# Nanobody variants against a nuclear transport factor 2 family protein

The target was a nuclear transport factor 2 family protein from Micrococcaceae.

Target sequence: MKINDPAATLNAGVLAEALTAWKRAFDQHRPEDMVRLFSRDALFQGLSPTLLTGRKEIFDYFDALPPGITATFQIIQARELAQDLACGFAALRFTYPDARTTQVQLSLVVRRDGETWLIAQYHASRTFQGKQPPTSPLAAMMNPFAVDEA

Starting nanobody, numbered sequentially along the chain: EVQLVESGGGLVKPGGSLRLSCAASGFTFSTYAQAWFRQAPGKEREFVSAIARDGSTYYADSVKGRFTISRDNAKNSLYLQMNSLRAEDTAVYYCARRSSSFQLDDELLYVYWGQGTLVTVSS

Backbone model:
């Protein structure tokens, strides 16, 4: 990423702006505000392998989340694909009311729609945090993302 | 307070059977959905099976036909009957509970979890 490139700076800021608005709506448990951040035909996958399509199904996902969960994020990388199109990855951490956390890696595609940027694709995958570290070189090779803090 | 306590894990040979139980307290069992998830060493936690509020049952493809979820609302207990066990079924099994039946296989949507019970399938 070229930090001094105006186009690269705009696209990195676009993902951060989109996720900041997303976090505000998420933390307040406002699924109606969250779906306005998505395009009408957005593709969405949470941690279930089931693909959701469009604002109605995305609303149902966020409406189904229990209240009291909050999120933080850090942009990993963003790329301009076209003048009105960007993609990137972010690390997200969800904190539950009992202080339990879940970490995911989020892949996003955002597209300009008039003067706003909408999420056109949202795909979360869990950042691996196994409770038992690998006990052999073979097990480590089979799961290179195994947690080493055990 | 809501509590979920799994039991019934242990060591079993391939092809064997095991029945897991999850005893619940602090809520009316029949007004919620419940699920089993599992986590093998070095892997992500994955969905195993769920029973919706209305009693409809759901299974991951990897266990369909071998595992049976059930519940007994009078005993506030959830069960998982596991037959034809395979080495890849080795994992810590967790029970969980939620109020909605939407996308029962998304672990992000569950708040209340048990501590887990270990199942080892080994010859």
């Amino acid at each position: 990423m070229k930090i001094n490139d105006p186009a690269a700076t705009l696209n990195a800021g676009v993902l951060a702006e989109a996720l900041t608005a997303w976090k505000r709506a998420f933390d307040q448990h406002r699924p109606e505000d969250m779906v306005r951040l998505f395009s009408r035909d957005a593709l969405f996958q949470g941690l279930s392998p089931t693909l959701l399509t469009g604002r109605k199904e995305i609303f149902d996902y966020f409406d189904a989340l229990p209240p009291g969960i909050t999120a933080t994020f850090q942009i990993i990388q963003a790329r301009e694909l076209a003048q009105d199109l960007a993609c990137g990855f972010a690390a997200l951490r969800f904190t539950y009311p009992d202080a339990r956390t879940t970490q995911v890696q989020l892949s996003l595609v955002v597209r300009r729609d008039g003067e706003t940027w909408l999420i056109a694709q949202y795909h979360a995958s869990r950042t691996f945090q196994g409770k038992q570290p690998p006990t052999s070189p073979l097990a480590a090779m089979m799961n290179p993302f195994a947690v080493d803090e055990a | 307070e809501v509590q979920l306590v799994e039991s019934g894990g242990g060591l079993v040979k391939p092809g064997g059977s095991l029945r897991l139980s999850c005893a619940a307290s602090g809520f009316t069992f029949s007004t919620y959905a419940q699920a089993w998830f599992r986590q093998a060493p070095g892997k992500e936690r994955e969905f195993v099976s769920a029973i919706a509020r209305d009693g409809s049952t759901y299974y991951a493809d990897s266990v369909k036909g071998r595992f049976t979820i059930s519940r007994d609302n009078a005993k506030n207990s959830l069960y998982l009957q596991m037959n034809s066990l395979r080495a890849e079924d080795t994992a810590v099994y967790y029970c969980a509970r939620r109020s909605s039946s939407f996308q029962l296989d998304d672990e992000l949507l569950y708040v209340y979890w048990g501590q887990g019970t270990l199942v080892t399938v080994s010859s």

All structures and all gains, losses and neutral effects described here were computed, not measured.

## D105F

The CDR3 mutation D105F was predicted to destabilize the complex severely. In the starting design, which served as the first template, D105 lay against target S48 and hydrogen-bonded to it. A phenyl ring cannot make that bond, which may have contributed, but the variant could not be placed reliably on the target.

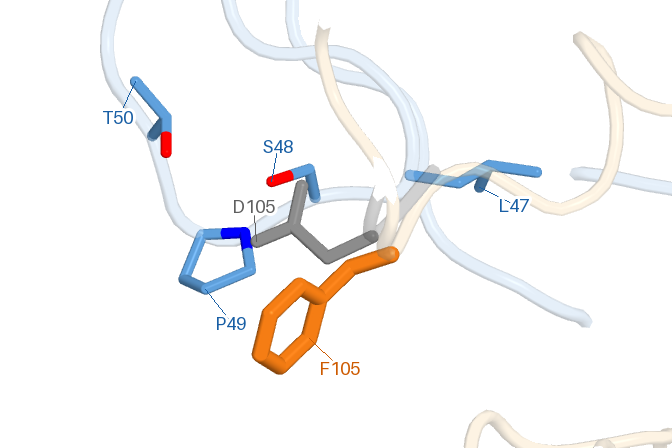
D105F near target L47, S48, P49 and T50, with the old side chain in gray, the new one in orange and target residues in blue. Each close-up shows one of several predicted models, with close polar atoms joined by dashes; some don't hold up in repeat predictions, and the text doesn't count them.

## L109K

L109K, also in CDR3, was far inferior by the score. The leucine had rested on target Y61 and L65, and no dependable binding mode emerged with lysine. Burying a charge against these largely nonpolar side chains was probably costly.

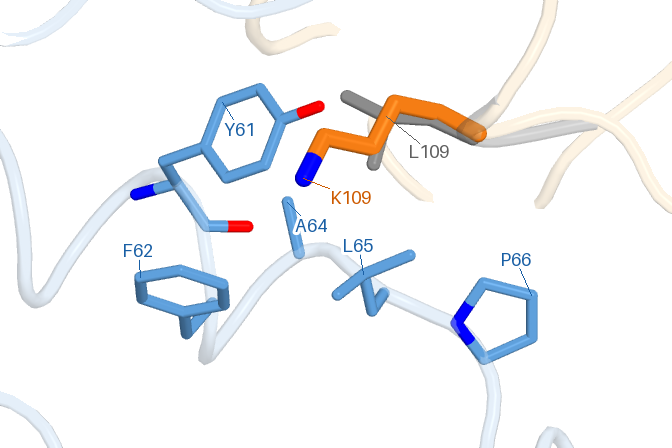
L109K laid onto the template's pose, with target Y61, A64 and L65.

## S99D

S99D was computed to be favorable and became the template. Neither residue at this CDR3 position made steady contact with the target, and elsewhere binder L108 lost its contact with target L47. The contacts did not explain the gain.

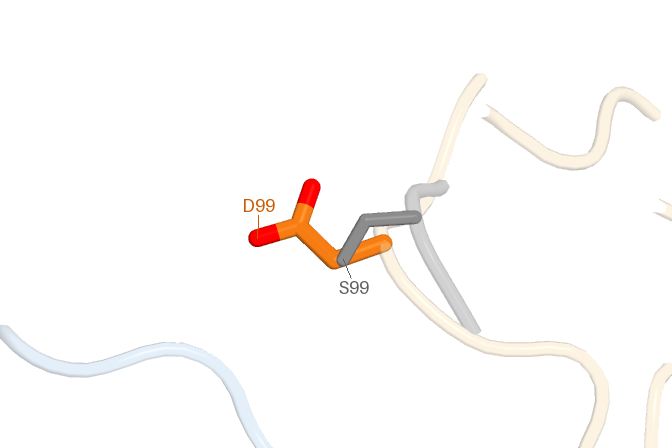
S99D, with no target residue close enough to be drawn.

## D106M

On the S99D template, D106M was predicted to weaken binding greatly. This CDR3 aspartate had hydrogen-bonded to target Y61 and to the backbone of target L47 and S48, while lying against L47 and Y61. Methionine cannot reproduce such a polar network, a likely reason why the variant's placement was uncertain.

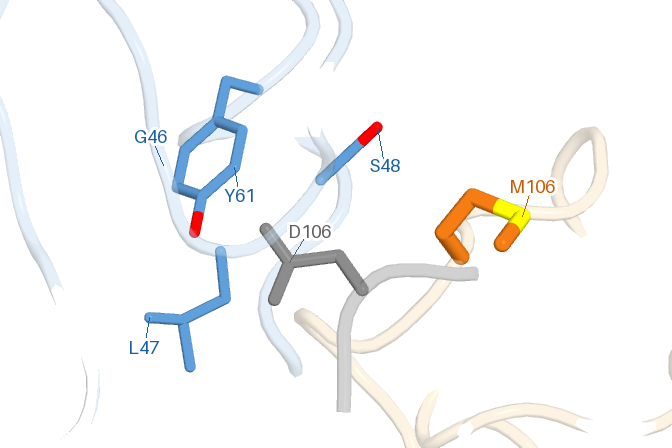
D106M laid onto the template's pose, with target G46, L47, S48 and Y61.

## D105F with S99D

D105F, now made alongside S99D, was computed to be unfavorable. The ring touched target S48 and P49 but gave up the hydrogen bond to S48. Binder D106 also lost its bond to the S48 backbone, and binder F102 its contact with target A64. The new packing apparently did not repay these losses.

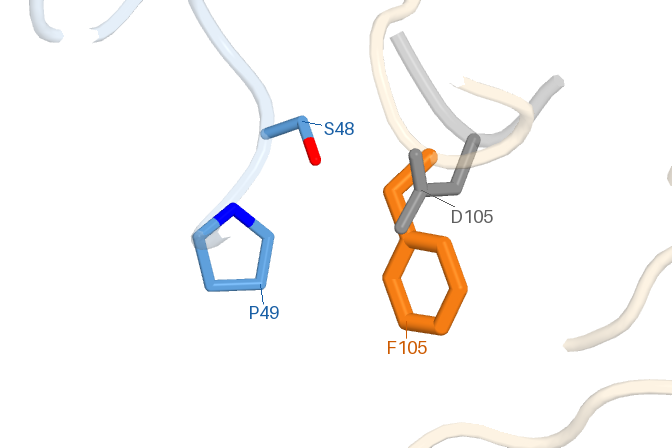
D105F beside target S48 and P49.

## F102Y

The CDR3 variant F102Y was inferior to the template by the score. Phenylalanine had covered target L52 and the helix residues D60, Y61 and A64. Tyrosine kept the helix contacts and hydrogen-bonded to the backbone of target E57, but no longer met L52. The nonpolar fit may have been worth more than the added bond.

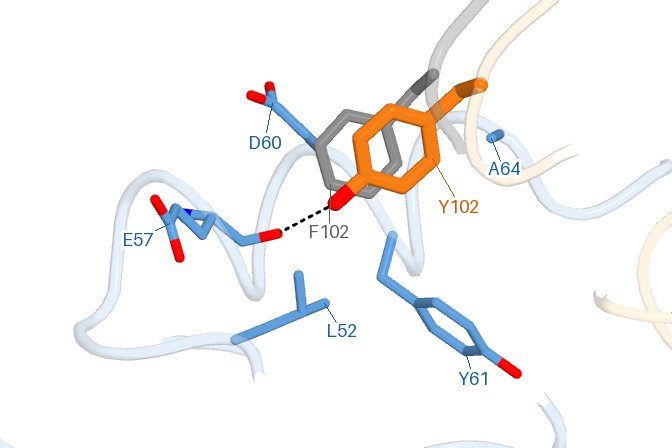
F102Y among target L52, E57, D60, Y61 and A64.

## L108M

L108M was predicted to be tolerated, with no clear gain, so the template kept leucine at this CDR3 position. Methionine retained the contacts with target L65 and F94 and the backbone hydrogen bond to Y96, while exchanging target T102 for L47. A flexible hydrophobic side chain of similar size seemed to serve about equally well.

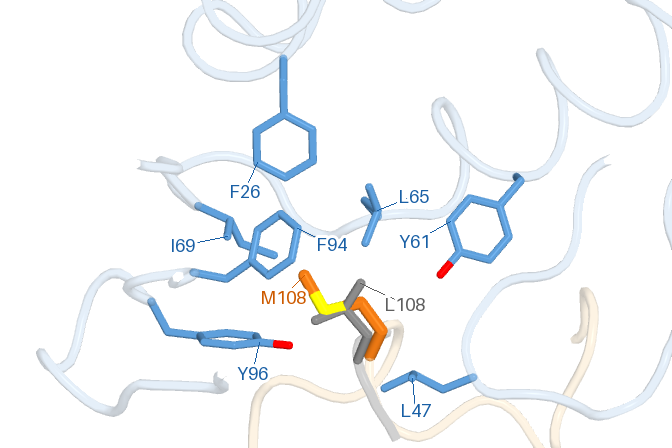
L108M among target L47, L65, F94 and Y96.

## Y110L

A large loss of stability was predicted for the complex with Y110L. In the template, this CDR3 tyrosine's only steady link to the target was a backbone hydrogen bond to R100, which leucine could in principle keep. The contacts therefore did not explain why the variant lacked a reliable pose. The ring may have supported the shape of the binder's loop.

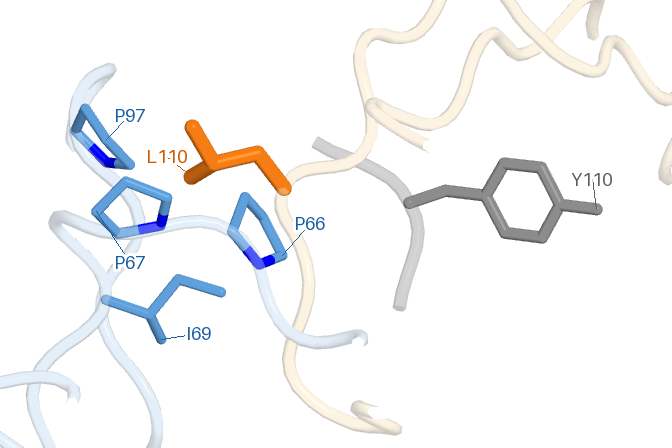
Y110L laid onto the template's pose, with target P66, P67, I69 and P97.

## L108W

L108W was predicted to be highly damaging. Leucine had fitted among target L65, F94 and T102, whereas tryptophan yielded no trustworthy model of the complex. Since methionine was tolerated, the bulky, rigid indole probably exceeded the space available.

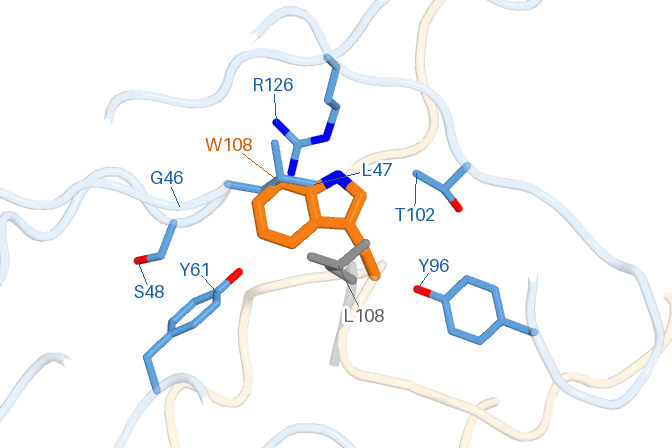
L108W laid onto the template's pose, with target L47, Y61, Y96 and T102.

## F102K

With F102K, binding was predicted to weaken sharply. The mutation removed the ring that lay across target L52, D60, Y61 and A64, and the binder's position became doubtful. Although lysine might have paired with D60, this surface appeared to prefer a flat, nonpolar partner.

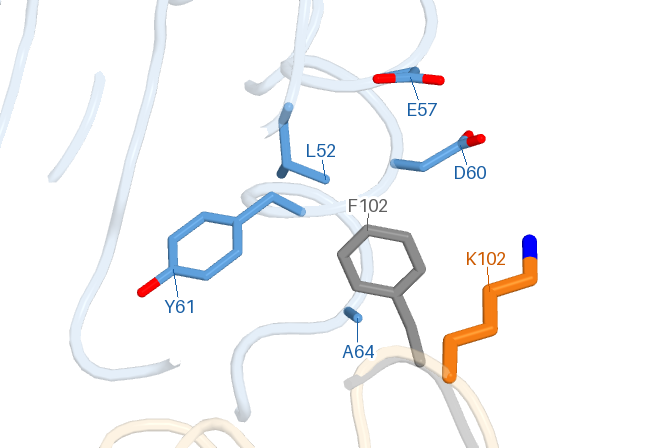
F102K with target L52, E57, D60, Y61 and A64.

## V111Q

V111Q, near the end of CDR3, was predicted to be advantageous and joined S99D in the template. Glutamine kept the contact with target P66 and the backbone hydrogen bond to target R100, but lost valine's contact with target Y96. A polar side chain may suit this spot better, though no new contact accounted for the improvement.

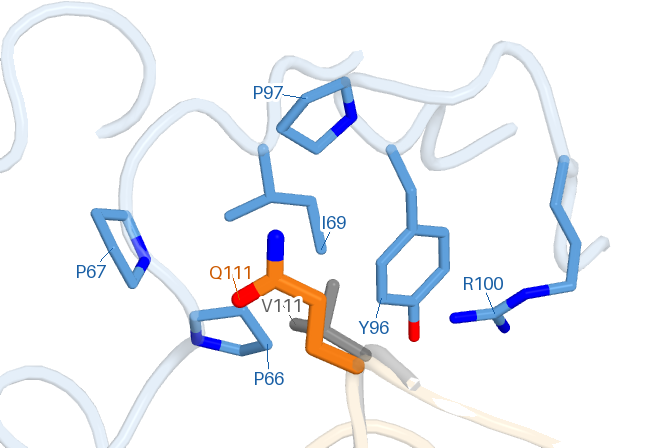
V111Q near target P66, Y96 and R100.

## L109D

Against the new template, L109D was computed to be strongly unfavorable. Leucine had nestled against target Y61, A64 and L65, and the aspartate variant found no convincing docking arrangement. Both charges had now fared badly here, suggesting that this patch needs a hydrophobic partner.

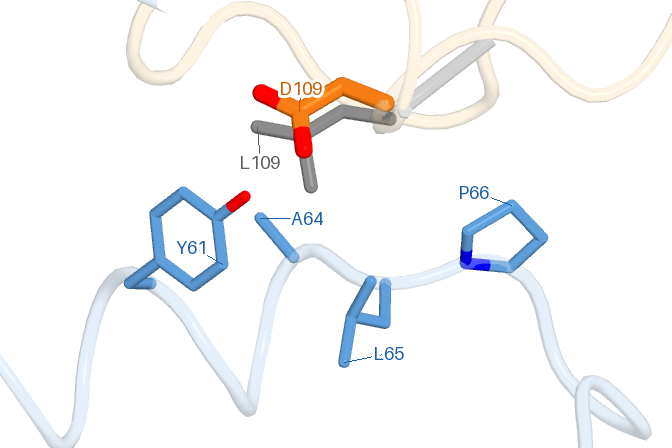
L109D laid onto the template's pose, with target Y61, A64, L65 and P66.

## E107G

E107G was predicted to destabilize the complex. The CDR3 glutamate had lain along target L47 and R126, forming a salt bridge with the arginine, whereas glycine only grazed R126. Loss of the charge pair and the packing was the likely cause, perhaps compounded by a more flexible loop.

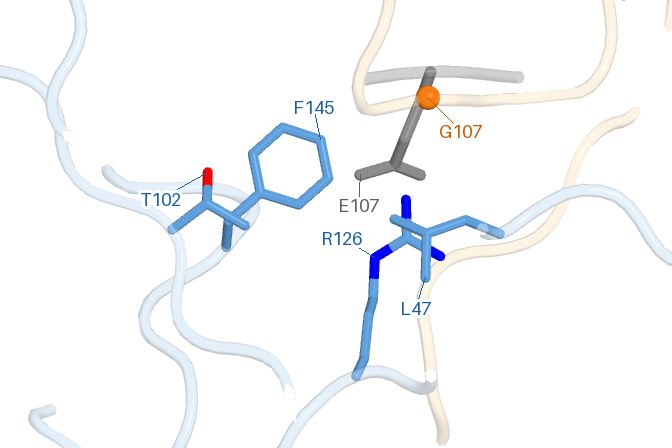
E107G near target L47, T102 and R126.

## D105Q

By the score, D105Q was inferior to the template. Like phenylalanine, glutamine touched target S48 and P49 without hydrogen-bonding to S48, and again binder D106 lost its bond to the S48 backbone and binder F102 parted from target A64.

Elsewhere, binder E107 gained a hydrogen bond to target T102, binder L108 shifted from target L65 to L47, and binder R45 approached the like-charged target R100. The losses shared by both replacements suggested that the short aspartate helped seat its neighbors.

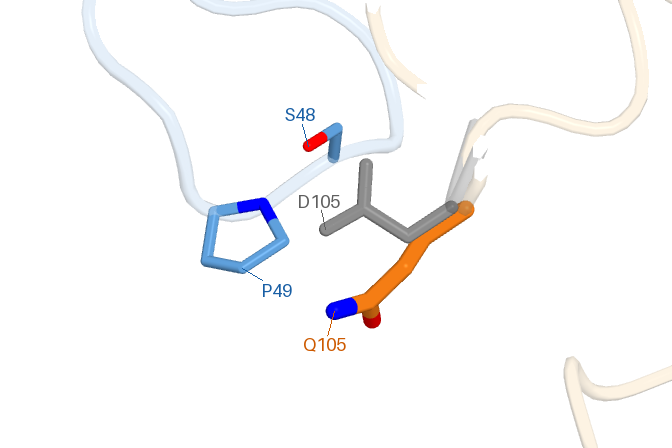
D105Q beside target S48 and P49.

## L108I

L108I was computed to be roughly neutral and was not carried forward. Isoleucine kept the contact with target F94 and the backbone bond to Y96, and touched target L47 instead of L65, I69 and T102. Binder R45 gained a backbone hydrogen bond to target R126, while binder D106 lost its bond to the target S48 backbone. As with methionine, similar size and hydrophobicity seemed to matter more than exact shape.

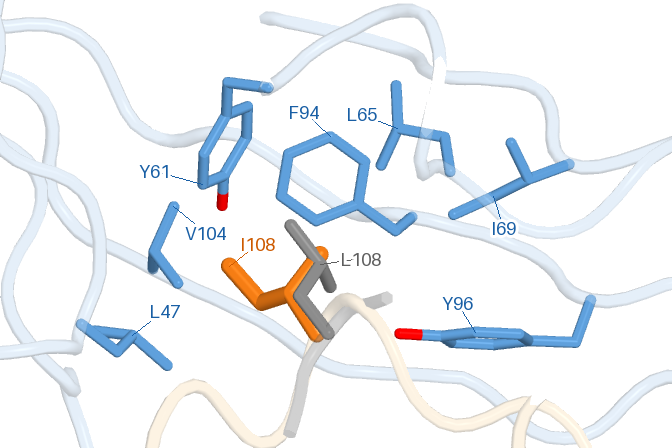
L108I among target L47, L65, I69, F94 and Y96.

## S99D with V111Q

The best design overall carried S99D and V111Q. It was far superior to the start by the score, and its interface was predicted with moderate confidence.

Final sequence: EVQLVESGGGLVKPGGSLRLSCAASGFTFSTYAQAWFRQAPGKEREFVSAIARDGSTYYADSVKGRFTISRDNAKNSLYLQMNSLRAEDTAVYYCARRDSSFQLDDELLYQYWGQGTLVTVSS

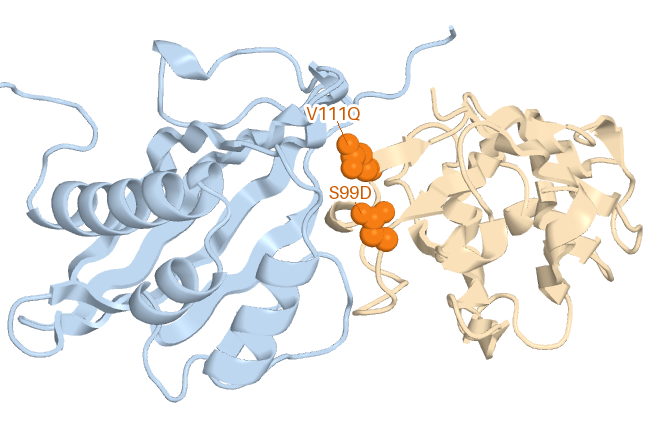
The whole final complex, with the target in pale blue, the binder in pale orange and the S99D and V111Q side chains as orange spheres.

## What the predictions favored

The modelled interface rested mainly on CDR3, with untested framework contacts from binder E44 to target R126 and from binder W113 to target R100. For hydrophobic packing, the predictions favored phenylalanine at binder position 102 against the target helix, leucine at 109 on target Y61, A64 and L65, and a medium-sized nonpolar residue (leucine, methionine or isoleucine) at 108 beside target F94.

For polar contacts, they favored aspartates at binder positions 105 and 106 to hydrogen-bond with the target loop around S48, and glutamate at 107 to pair with target R126. Binder D99, Y110 and Q111 were also preferred, for reasons the contacts left open.

The changes to avoid in the binder were a charge at 109, lysine or tyrosine at 102, tryptophan at 108, leucine at 110, and loss of any acidic side chain from 105 to 107.